Recognition of a molybdopterin synthase sulfur carrier subunit by an antibody Fv

The target was the molybdopterin synthase sulfur carrier subunit from Hyphomonadaceae: MAQLLYFGRLMDTLGRPEETLTLPASVRDTSALREWLDRDRGLDGALLEKTIRLAVNSEIVADPHPVSDGDEIAFMPPVGGG

The starting binder was an antibody Fv: VH: QVQLQESGPGLVKPSETLSLTCTVSGFSISDALQHWVRQAPGKGLEWLGVINDEENAKYNTPFTSRLTISVDTSKNQFSLKLSSVTAADTAVYYCARSNSESGWHWGQGTLVTVSS VL: EIVLTQSPDFQSVTPKEKVTITCRASQSVGSNVHWYQQKPDQSPKLLIKHATTLESGIPSRFSGSGSGTDFTLTINSLEAEDAATYYCQQARRTPVTFGQGTKLEIK

Modelled complex:
């Protein structure tokens, strides 16, 4: 299962600071993950904002970046303005 | 070319706050995650926490009540404050950075001794 | 928390011999394991990133292998300068953790 970490206002948007879930078979990178999760949770584009920084397994990554079950993926929006 | 350098007092009294700064050169701190790691004399490495340039931080569980990591992007610096220190906090403190392109880079380390 | 256990804790080796150090994770870390060399009074030096990728500037006698829970650092022809303590690190999941270290000495 993948570990998802939500920072800043995403904690409120997702209703939790983190969660564990199994990635759908079609989700193989961060771009697909963002689109799927945004749609699945009805977030109206909140996870698709390009200002959101991404980290995978404790490293800053550029979108898209490969992901799989077992990864830790952090969604880090700008603080303070948003 | 990327360099990280820890600075701060080498001696801290028990119960006081340990304060360190890491100065980064050769890249912007926005290009990586910033870490603090420590190593007690003769012991292994212990990860303390991580922060990005937007102040999104996560701390290792034993330190959540005592540790604050912060960033100053205008100076390309990040810092550590560890409150209520005891002799058990005596260690070499390292700052480090991580991104998927370059992996992990470490500072030189600075010894902090907690003693009366 | 993911525990990394290295083996052996200590090894005394002869120059030119092959050295193998293992790192076992308490749960899968995929390929997110890094290997470090640390000499006395120095910071850890990255040798291998993401289990198998040799860091730029590191001699080709160093190599890494493994994925999941079992990882190996190999030094194919040990040199005297390789006397050091070696650590594995997982960073797939916070908290980031390290193995307890393997000290290599030259006979």
């Amino acid at each position: 299962m993948a570990q998802l970490l939500y920072f800043g206002r995403l904690m409120d948007t997702l209703g939790r600071p983190e969660e564990t879930l199994t990635l759908p078979a079609s989700v193989r990178d961060t771009s697909a993950l963002r689109e799927w999760l945004d749609r699945d949770r009805g977030l109206d584009g909140a996870l698709l904002e390009k200002t959101i920084r991404l980290a995978v397994n404790s490293e800053i990554v550029a979108d898209p970046h490969p992901v799989s079950d077992g990864d830790e993926i952090a969604f880090m929006p700008p603080v303070g303005g948003g | 070319q990327v360099q990280l350098q820890e600075s701060g007092p080498g001696l801290v009294k028990p119960s006081e706050t340990l304060s360190l700064t890491c100065t980064v050169s050769g890249f912007s701190i926005s290009d990586a995650l910033q870490h603090w790691v420590r190593q007690a004399p003769g012991k292994g490495l212990e990860w303390l926490g991580v922060i990005n340039d937007e102040e999104n931080a996560k701390y290792n569980t034993p330190f959540t009540s005592r540790l604050t990591i912060s960033v100053d992007t205008s100076k390309n610096q990040f810092s550590l404050k560890l409150s209520s220190v005891t002799a058990a906090d005596t260690a070499v403190y390292y700052c480090a950075r991580s991104n998927s392109e370059s992996g992990w880079h470490w500072g030189q380390g600075t010894l902090v001794t907690v003693s009366s | 928390e993911i525990v990394l256990t290295q083996s052996p804790d200590f090894q005394s080796v002869t120059p030119k011999e092959k050295v193998t150090i293992t790192c076992r994770a308490s749960q899968s870390v995929g390929s997110n394991v890094h290997w470090y060399q640390q000499k006395p009074d120095q910071s850890p030096k990255l040798l291998i990133k993401h289990a198998t990728t040799l860091e730029s500037g590191i001699p080709s006698r160093f190599s890494g292998s493994g994925s999941g829970t079992d990882f190996t650092l190999t030094i194919n022809s040990l040199e005297a300068e390789d006397a050091a303590t070696y650590y594995c690190q997982q960073a797939r999941r916070t908290p980031v953790t390290f193995g307890q270290g393997t000290k290599l000495e030259i006979k």

Binder residues carry the prefix H: or L: for the heavy or light chain, and unprefixed residues belong to the target. Numbering is sequential along each chain. All complexes were modelled, and all binding outcomes were predictions from those models, not measurements.

The site combined strands bearing nonpolar Phe7 and Met76 and charged Arg53 and Glu72 with loops at Asn57 to Ile60 and Asp69 to Asp71. In the starting complex, CDR-H2 covered Phe7 and Met76 and formed a salt bridge with Arg53. CDR-H1, CDR-H3 and CDR-L2 converged on Ser58 to Ile60, while CDR-L3 spanned Asn57, Ser58 and the acidic stretch from Asp69 to Glu72.

Each trial mutated the baseline, the best design up to that point, and only improvements were carried forward. Mutations came in pairs, so each outcome belonged to the pair.

1. H:N56L/H:S98R was tried, and predicted binding fell sharply. In the baseline, H:Asn56 lay against Phe7 and Met76, and H:Ser98 hydrogen-bonded to the Ser58 backbone. The variant could not be placed reliably on the target. Arginine may have been too large for the serine's position, although an effect of the leucine could not be excluded.

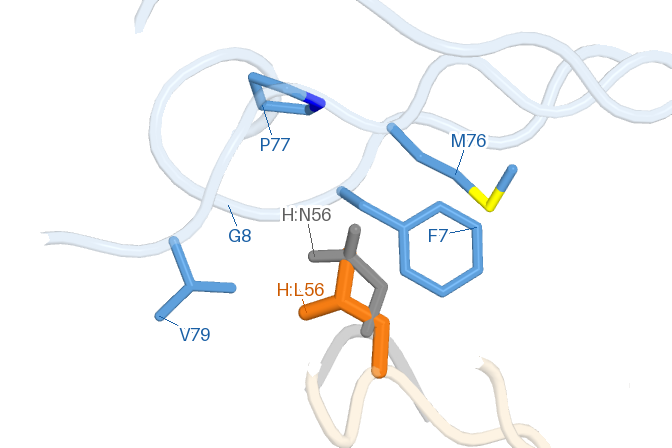
H:N56L near Phe7 and Met76, with the old side chain in gray, the new one in orange and target residues in blue. Throughout, dashed lines are the polar contacts of just the one model drawn; the text follows the consensus of the predictions, so the two can differ.

2. H:N99D/L:R93I improved predicted affinity and became the baseline. L:Arg93 had only grazed the target's N terminus and Gly70 to Glu72, whereas L:Ile93 rested against Glu72. H:Asp99, like the asparagine before it, barely reached Glu59. A compact side chain may have suited L:93 better than a flexible, poorly engaged one. The contacts explained the gain only partly, since hydrogen bonds from H:Ser100 to the Ile60 backbone and from L:Arg92 to the Asp69 backbone were lost.

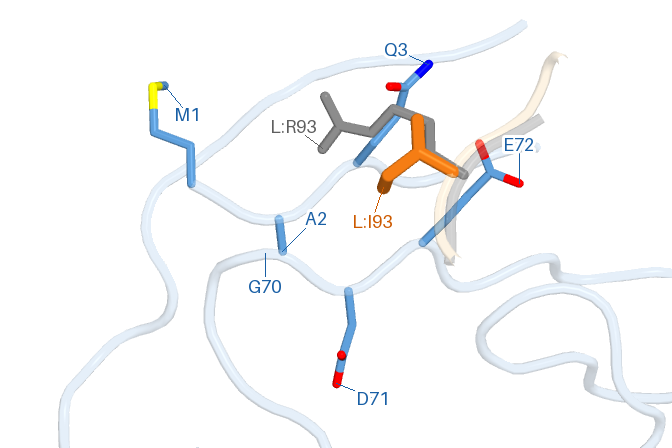
L:R93I with target residues Met1 to Gln3 and Gly70 to Glu72.

3. H:N56W/L:R92N, compared with the baseline, produced much looser modelled binding. L:Arg92 had lain along Asn57, Gly70 and Asp71, bonding to the Gly70 backbone and forming a salt bridge with Asp71. No dependable pose emerged. Asparagine lacked the charge for that bridge, and tryptophan may have crowded Phe7 and Met76.

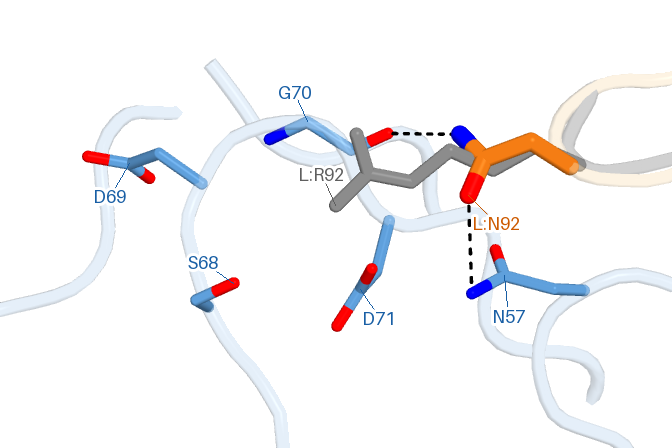
L:R92N beside Asn57 and the loop from Ser68 to Asp71.

4. With H:D53N/L:A91R, computed binding dropped steeply. Neutral H:Asn53 gave up the aspartate's salt bridge and scarcely met Arg53. L:Arg91 kept its backbone hydrogen bond to Ser58 and added a salt bridge to Glu59, but H:Asn52 left Met76, H:Ser98 lost its bond to Ser58, and H:Ser100 left Glu59. The new ion pair apparently failed to offset these losses.

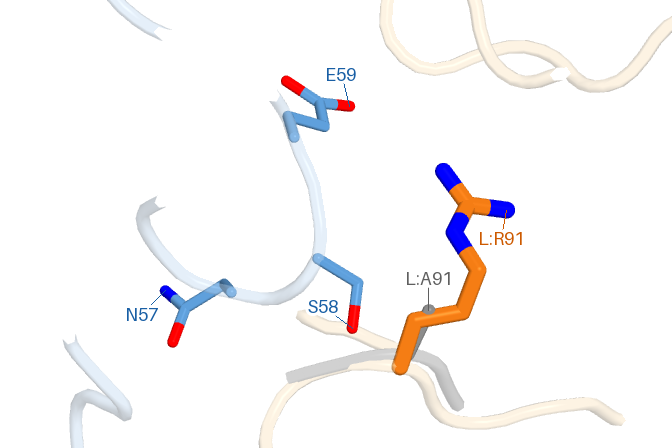
L:A91R with Asn57, Ser58 and Glu59.

5. H:K58T/L:A91Q greatly weakened predicted affinity. H:Lys58 had leaned on Phe7 and paired with Glu72, an arrangement suited to lysine's hydrocarbon stem and charged tip, while L:Ala91 had bonded to Ser58 through its backbone. The variant's orientation was uncertain. Short, neutral threonine probably could not serve both of lysine's roles, and glutamine's contribution was unknown.

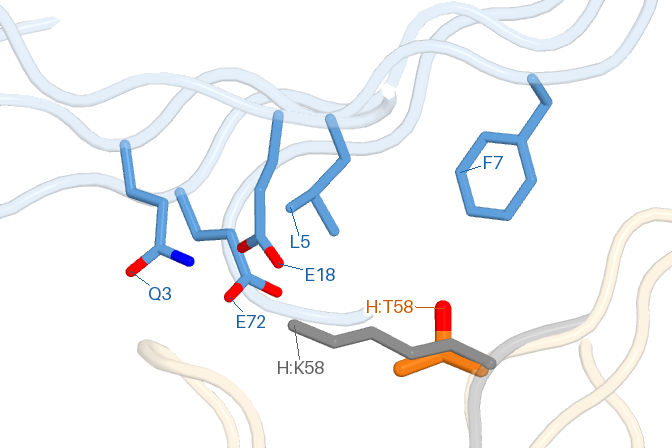
H:K58T laid onto the baseline pose, near Leu5, Phe7 and Glu72.

6. Relative to the baseline, H:N56F/L:R92H gave far looser predicted binding. H:Phe56 extended its contact beyond Phe7 and Met76 to Gly8, Pro77 and Val79, while H:Lys58 lost touch with Phe7. L:His92 hydrogen-bonded to Asn57, Asp71 and the Gly70 backbone, and L:Asn32 gained a bond to the Asn57 backbone. The Asp71 salt bridge was gone, however, and may have mattered more than these additions.

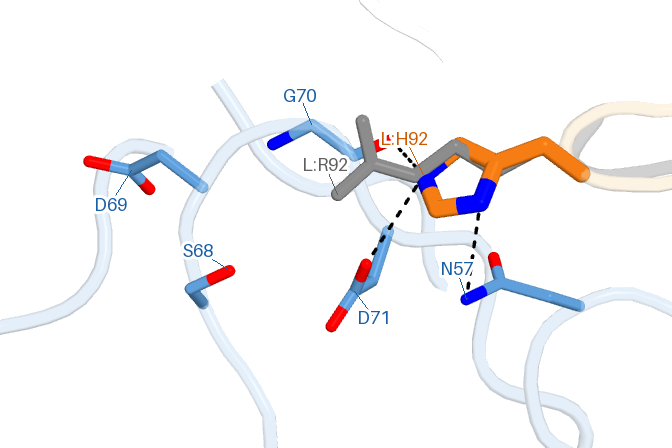
L:R92H with Asn57, Gly70 and Asp71.

7. H:A32Y/L:R92T was tried, and binding declined in the model. H:Tyr32 merely brushed Ile60, as alanine had, so its ring added little contact. L:Thr92 still met Asn57 but no longer held Gly70 or Asp71. New hydrogen bonds from H:Asn56 to the Pro77 backbone and from L:Asn32 to the Asn57 backbone seemed insufficient compensation.

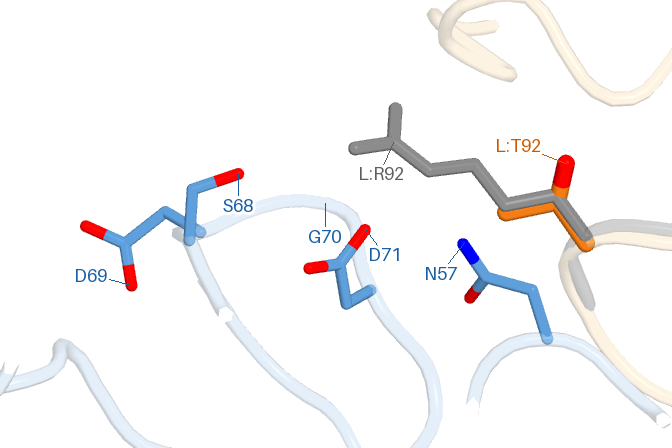
L:R92T shown with Asn57 and Ser68 to Asp71.

8. L:N32Y/L:R92L severely reduced expected affinity. L:Asn32 and L:Arg92 had both rested against Asn57, and their replacements yielded no trustworthy complex. Leucine could offer neither charge nor side-chain hydrogen bonds to the acidic loop, and tyrosine may have been too bulky beside Asn57.

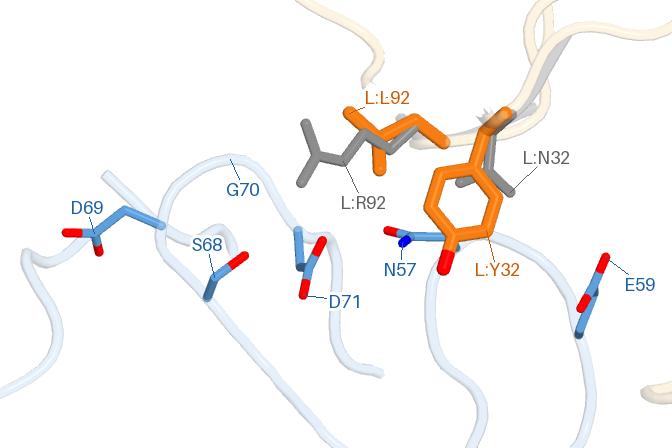
L:N32Y/L:R92L superimposed on the baseline pose, with Asn57, Glu59 and Ser68 to Asp71.

9. H:N56S/H:S98N produced much weaker computed binding than the baseline. The mutations altered the residues facing Phe7 and Met76 and the Ser58 backbone, and the new contacts could not be established. Both replacements were polar, so polarity alone appeared insufficient. Serine offered less surface at H:56, and asparagine may have misplaced the hydrogen-bonding group at H:98.

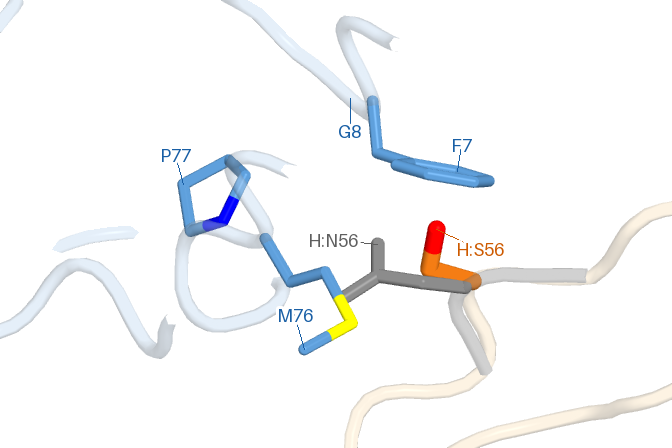
H:N56S placed on the baseline pose, beside Phe7, Gly8, Met76 and Pro77.

10. With H:Ser98 and the rest of the heavy chain unchanged, L:H50Y/L:T94N was tried, and predicted binding fell far below the baseline. L:His50 had hydrogen-bonded to Glu59, and L:Thr94 had nestled against Glu72, bonding through both backbone and side chain. The variant had no well-defined binding mode. Both replacements could still donate hydrogen bonds, so a poorer geometric fit to the carboxylates was a plausible cause.

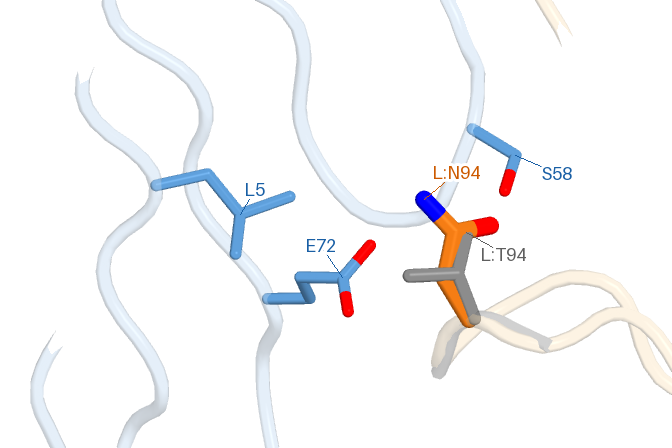
L:T94N laid onto the baseline pose, with Leu5, Ser58 and Glu72.

11. H:L33Y/H:S98G strongly weakened modelled affinity. H:Leu33 had lain across Ser58, Glu59 and Ile60, the same loop that H:Ser98 held by its backbone. No reliable placement was found. Tyrosine may have overfilled the leucine's space, while glycine removed the serine hydroxyl and could have made CDR-H3 more flexible.

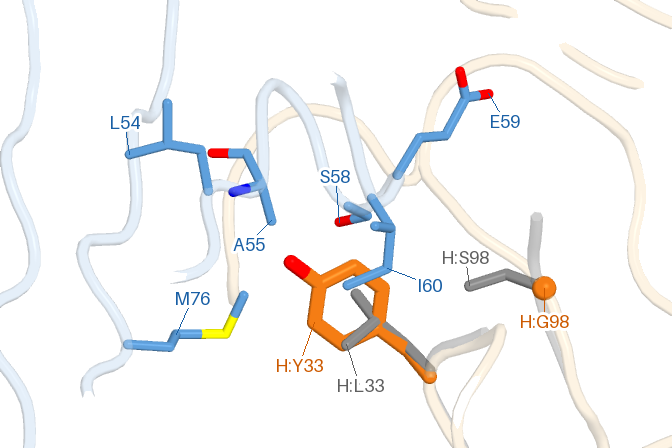
H:L33Y/H:S98G superimposed on the baseline pose, near Ala55, Ser58 to Ile60 and Met76.

12. Against the baseline, H:N56V/L:T94R gave much looser predicted binding. Valine replaced the asparagine on Phe7 and Met76, and arginine replaced the threonine on Glu72. Although each seemed chemically complementary to its partners, the complex could not be modelled with confidence. Long arginine may have been unable to reproduce threonine's close fit.

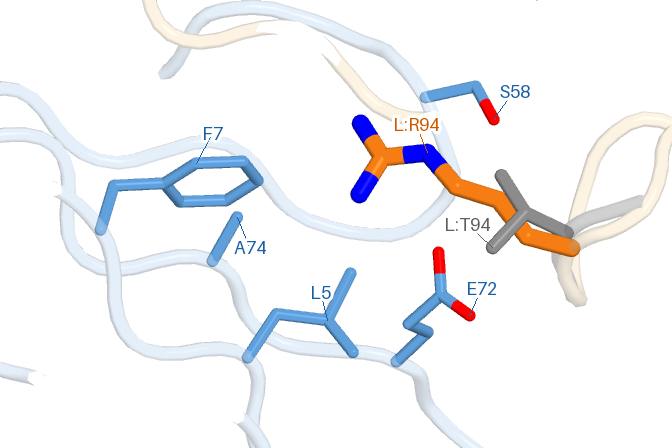
L:T94R placed on the baseline pose, with Leu5, Phe7, Glu72 and Ala74.

13. H:L33R/H:N52L was tried, and computed binding dropped heavily. H:Leu33 had covered Ser58 to Ile60, and H:Asn52 had touched Met76. With the variant's pose unresolved, the cause remained open. Burying a charge at H:33 may have been costly, obscuring whether leucine suited Met76.

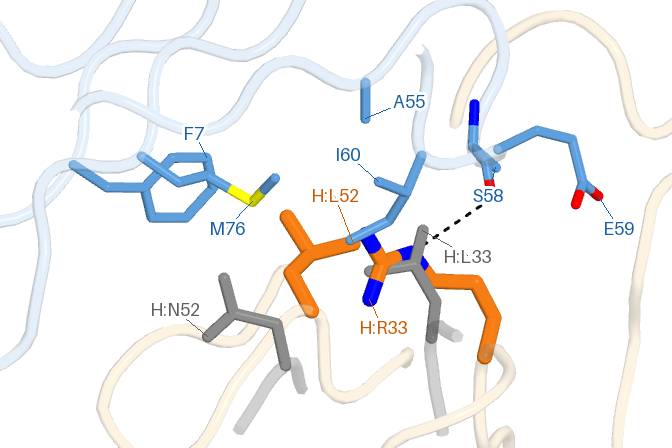
H:L33R/H:N52L with Phe7, Ala55, Ser58 to Ile60 and Met76.

14. H:S30E/H:S100Y lowered predicted affinity. H:Glu30 kept the backbone hydrogen bond to Arg53 but formed no salt bridge. H:Tyr100 exchanged serine's contact with Glu59 for contact with His65 and a main-chain hydrogen bond with Ile60. L:Arg92 regained the Asp69 backbone, and H:Lys58 left Phe7. These mixed changes did not clearly explain the decline.

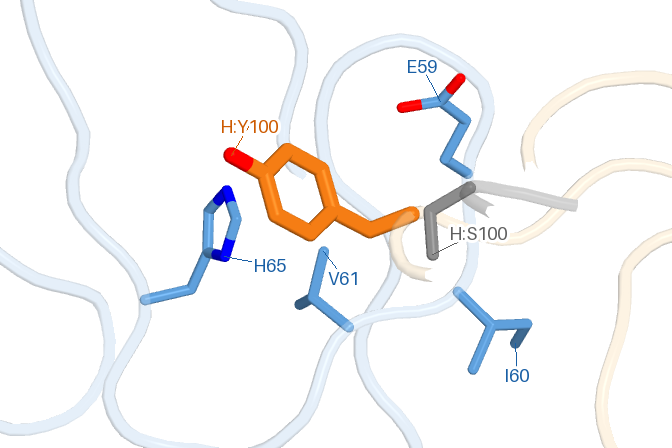
H:S100Y beside Glu59, Ile60, Val61 and His65.

15. H:N56F/H:D99N produced looser modelled binding than the baseline. With asparagine restored at H:99, still at the fringe of the interface, H:Ser100 again bonded to Ile60 and L:Arg92 to Asp69. H:Phe56 spread over Phe7, Gly8, Met76, Pro77 and Val79, and H:Lys58 lost Phe7, both as in trial 6. The ring may have competed with the lysine, but its effect could not be separated from the reversion.

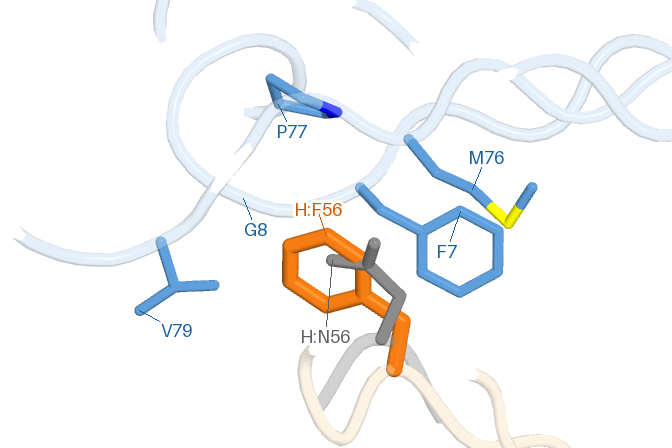
H:N56F with Phe7, Gly8, Met76, Pro77 and Val79.

16. With H:N52F/L:A91Y, predicted binding rose greatly, and the variant became the baseline. Where H:Asn52 had touched only Met76, H:Phe52 covered Phe7, Ala74 and Met76 and bonded to Arg53 through its backbone. L:Tyr91 lay against Asn57 and Glu59 in place of alanine's backbone bond to Ser58. H:Leu33 reached Ala55, and H:Asp53 and H:Glu55 met Val79. The H:Asp53 salt bridge to Arg53 disappeared, as did contacts of H:Glu54 with Pro78 and H:Asn56 with Met76. Fuller packing on the nonpolar strand surface and the neighbouring loop probably outweighed those losses, though neither ring could be credited alone.

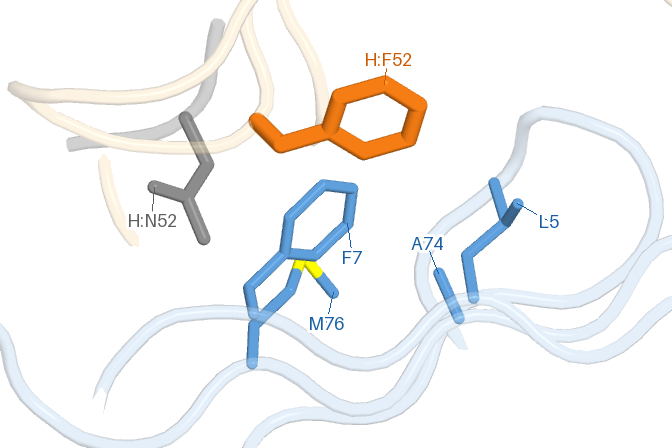
H:N52F with Leu5, Phe7, Ala74 and Met76.

17. H:D53Y/H:S100R greatly weakened expected affinity. H:Tyr53 leaned on Arg53 instead of Val79. H:Arg100 met Glu59 and hydrogen-bonded to His65, but lacked serine's main-chain bond with Ile60. Although L:Tyr91 gained a backbone bond to Ser58 and L:Arg92 touched Asn57, H:Leu33 lost Ala55 and Met76, and H:Phe52 lost its bond to Arg53. The larger side chains may have eased the heavy chain off the nonpolar surface.

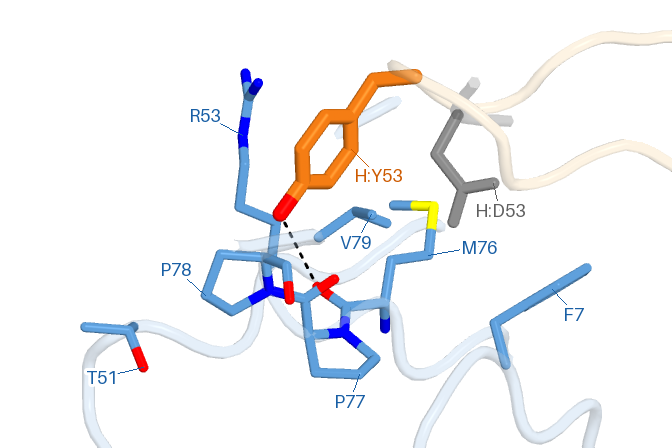
H:D53Y near Arg53 and Met76 to Val79.

The best design came from trial 16 and carried H:N52F/H:N99D/L:A91Y/L:R93I. Its interface was modelled with confidence, and its predicted binding was far better than that of the starting Fv.

Its sequence was: VH: QVQLQESGPGLVKPSETLSLTCTVSGFSISDALQHWVRQAPGKGLEWLGVIFDEENAKYNTPFTSRLTISVDTSKNQFSLKLSSVTAADTAVYYCARSDSESGWHWGQGTLVTVSS VL: EIVLTQSPDFQSVTPKEKVTITCRASQSVGSNVHWYQQKPDQSPKLLIKHATTLESGIPSRFSGSGSGTDFTLTINSLEAEDAATYYCQQYRITPVTFGQGTKLEIK

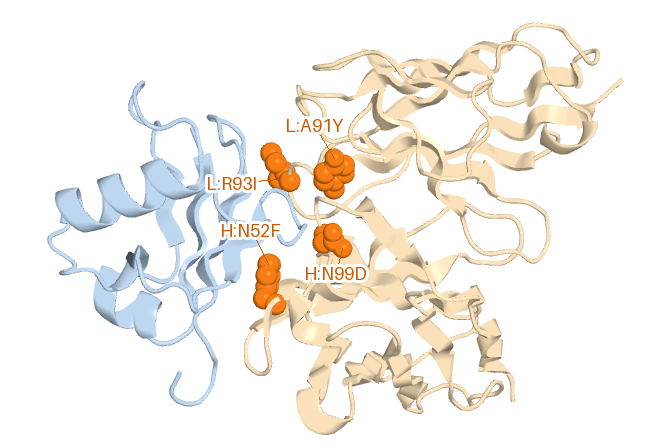
The whole final complex, with the target in pale blue, the binder in pale orange and side chains that differ from the start as orange spheres.

Overall, the predictions favored nonpolar coverage of the target's strands, combined with closely fitted contacts on its loops. Phenylalanine at H:52, over Phe7, Ala74 and Met76, and tyrosine at L:91, against Asn57 and Glu59, together gave the largest gain. Leucine at H:33 linked Ala55 and Met76 to Ser58 through Ile60. Along that loop, the favored arrangement used small serines at H:98 and H:100 to reach the backbone, with hydrogen bonds from L:Asn32 to Asn57 and from H:Trp104 and L:His34 to Glu59. At the acidic edge, it retained arginine at L:92 for Asp71, and lysine at H:58 and threonine at L:94 for Glu72.

The predictions disfavored every pair that replaced L:Arg92, L:Thr94, H:Leu33, H:Asp53, H:Asn56, H:Ser98 or H:Ser100, although pairing left each mutation's share uncertain. They also argued against adding bulk or charge merely because a partner lay nearby, since a new salt bridge or broader contact often accompanied weaker predicted binding when established contacts were lost.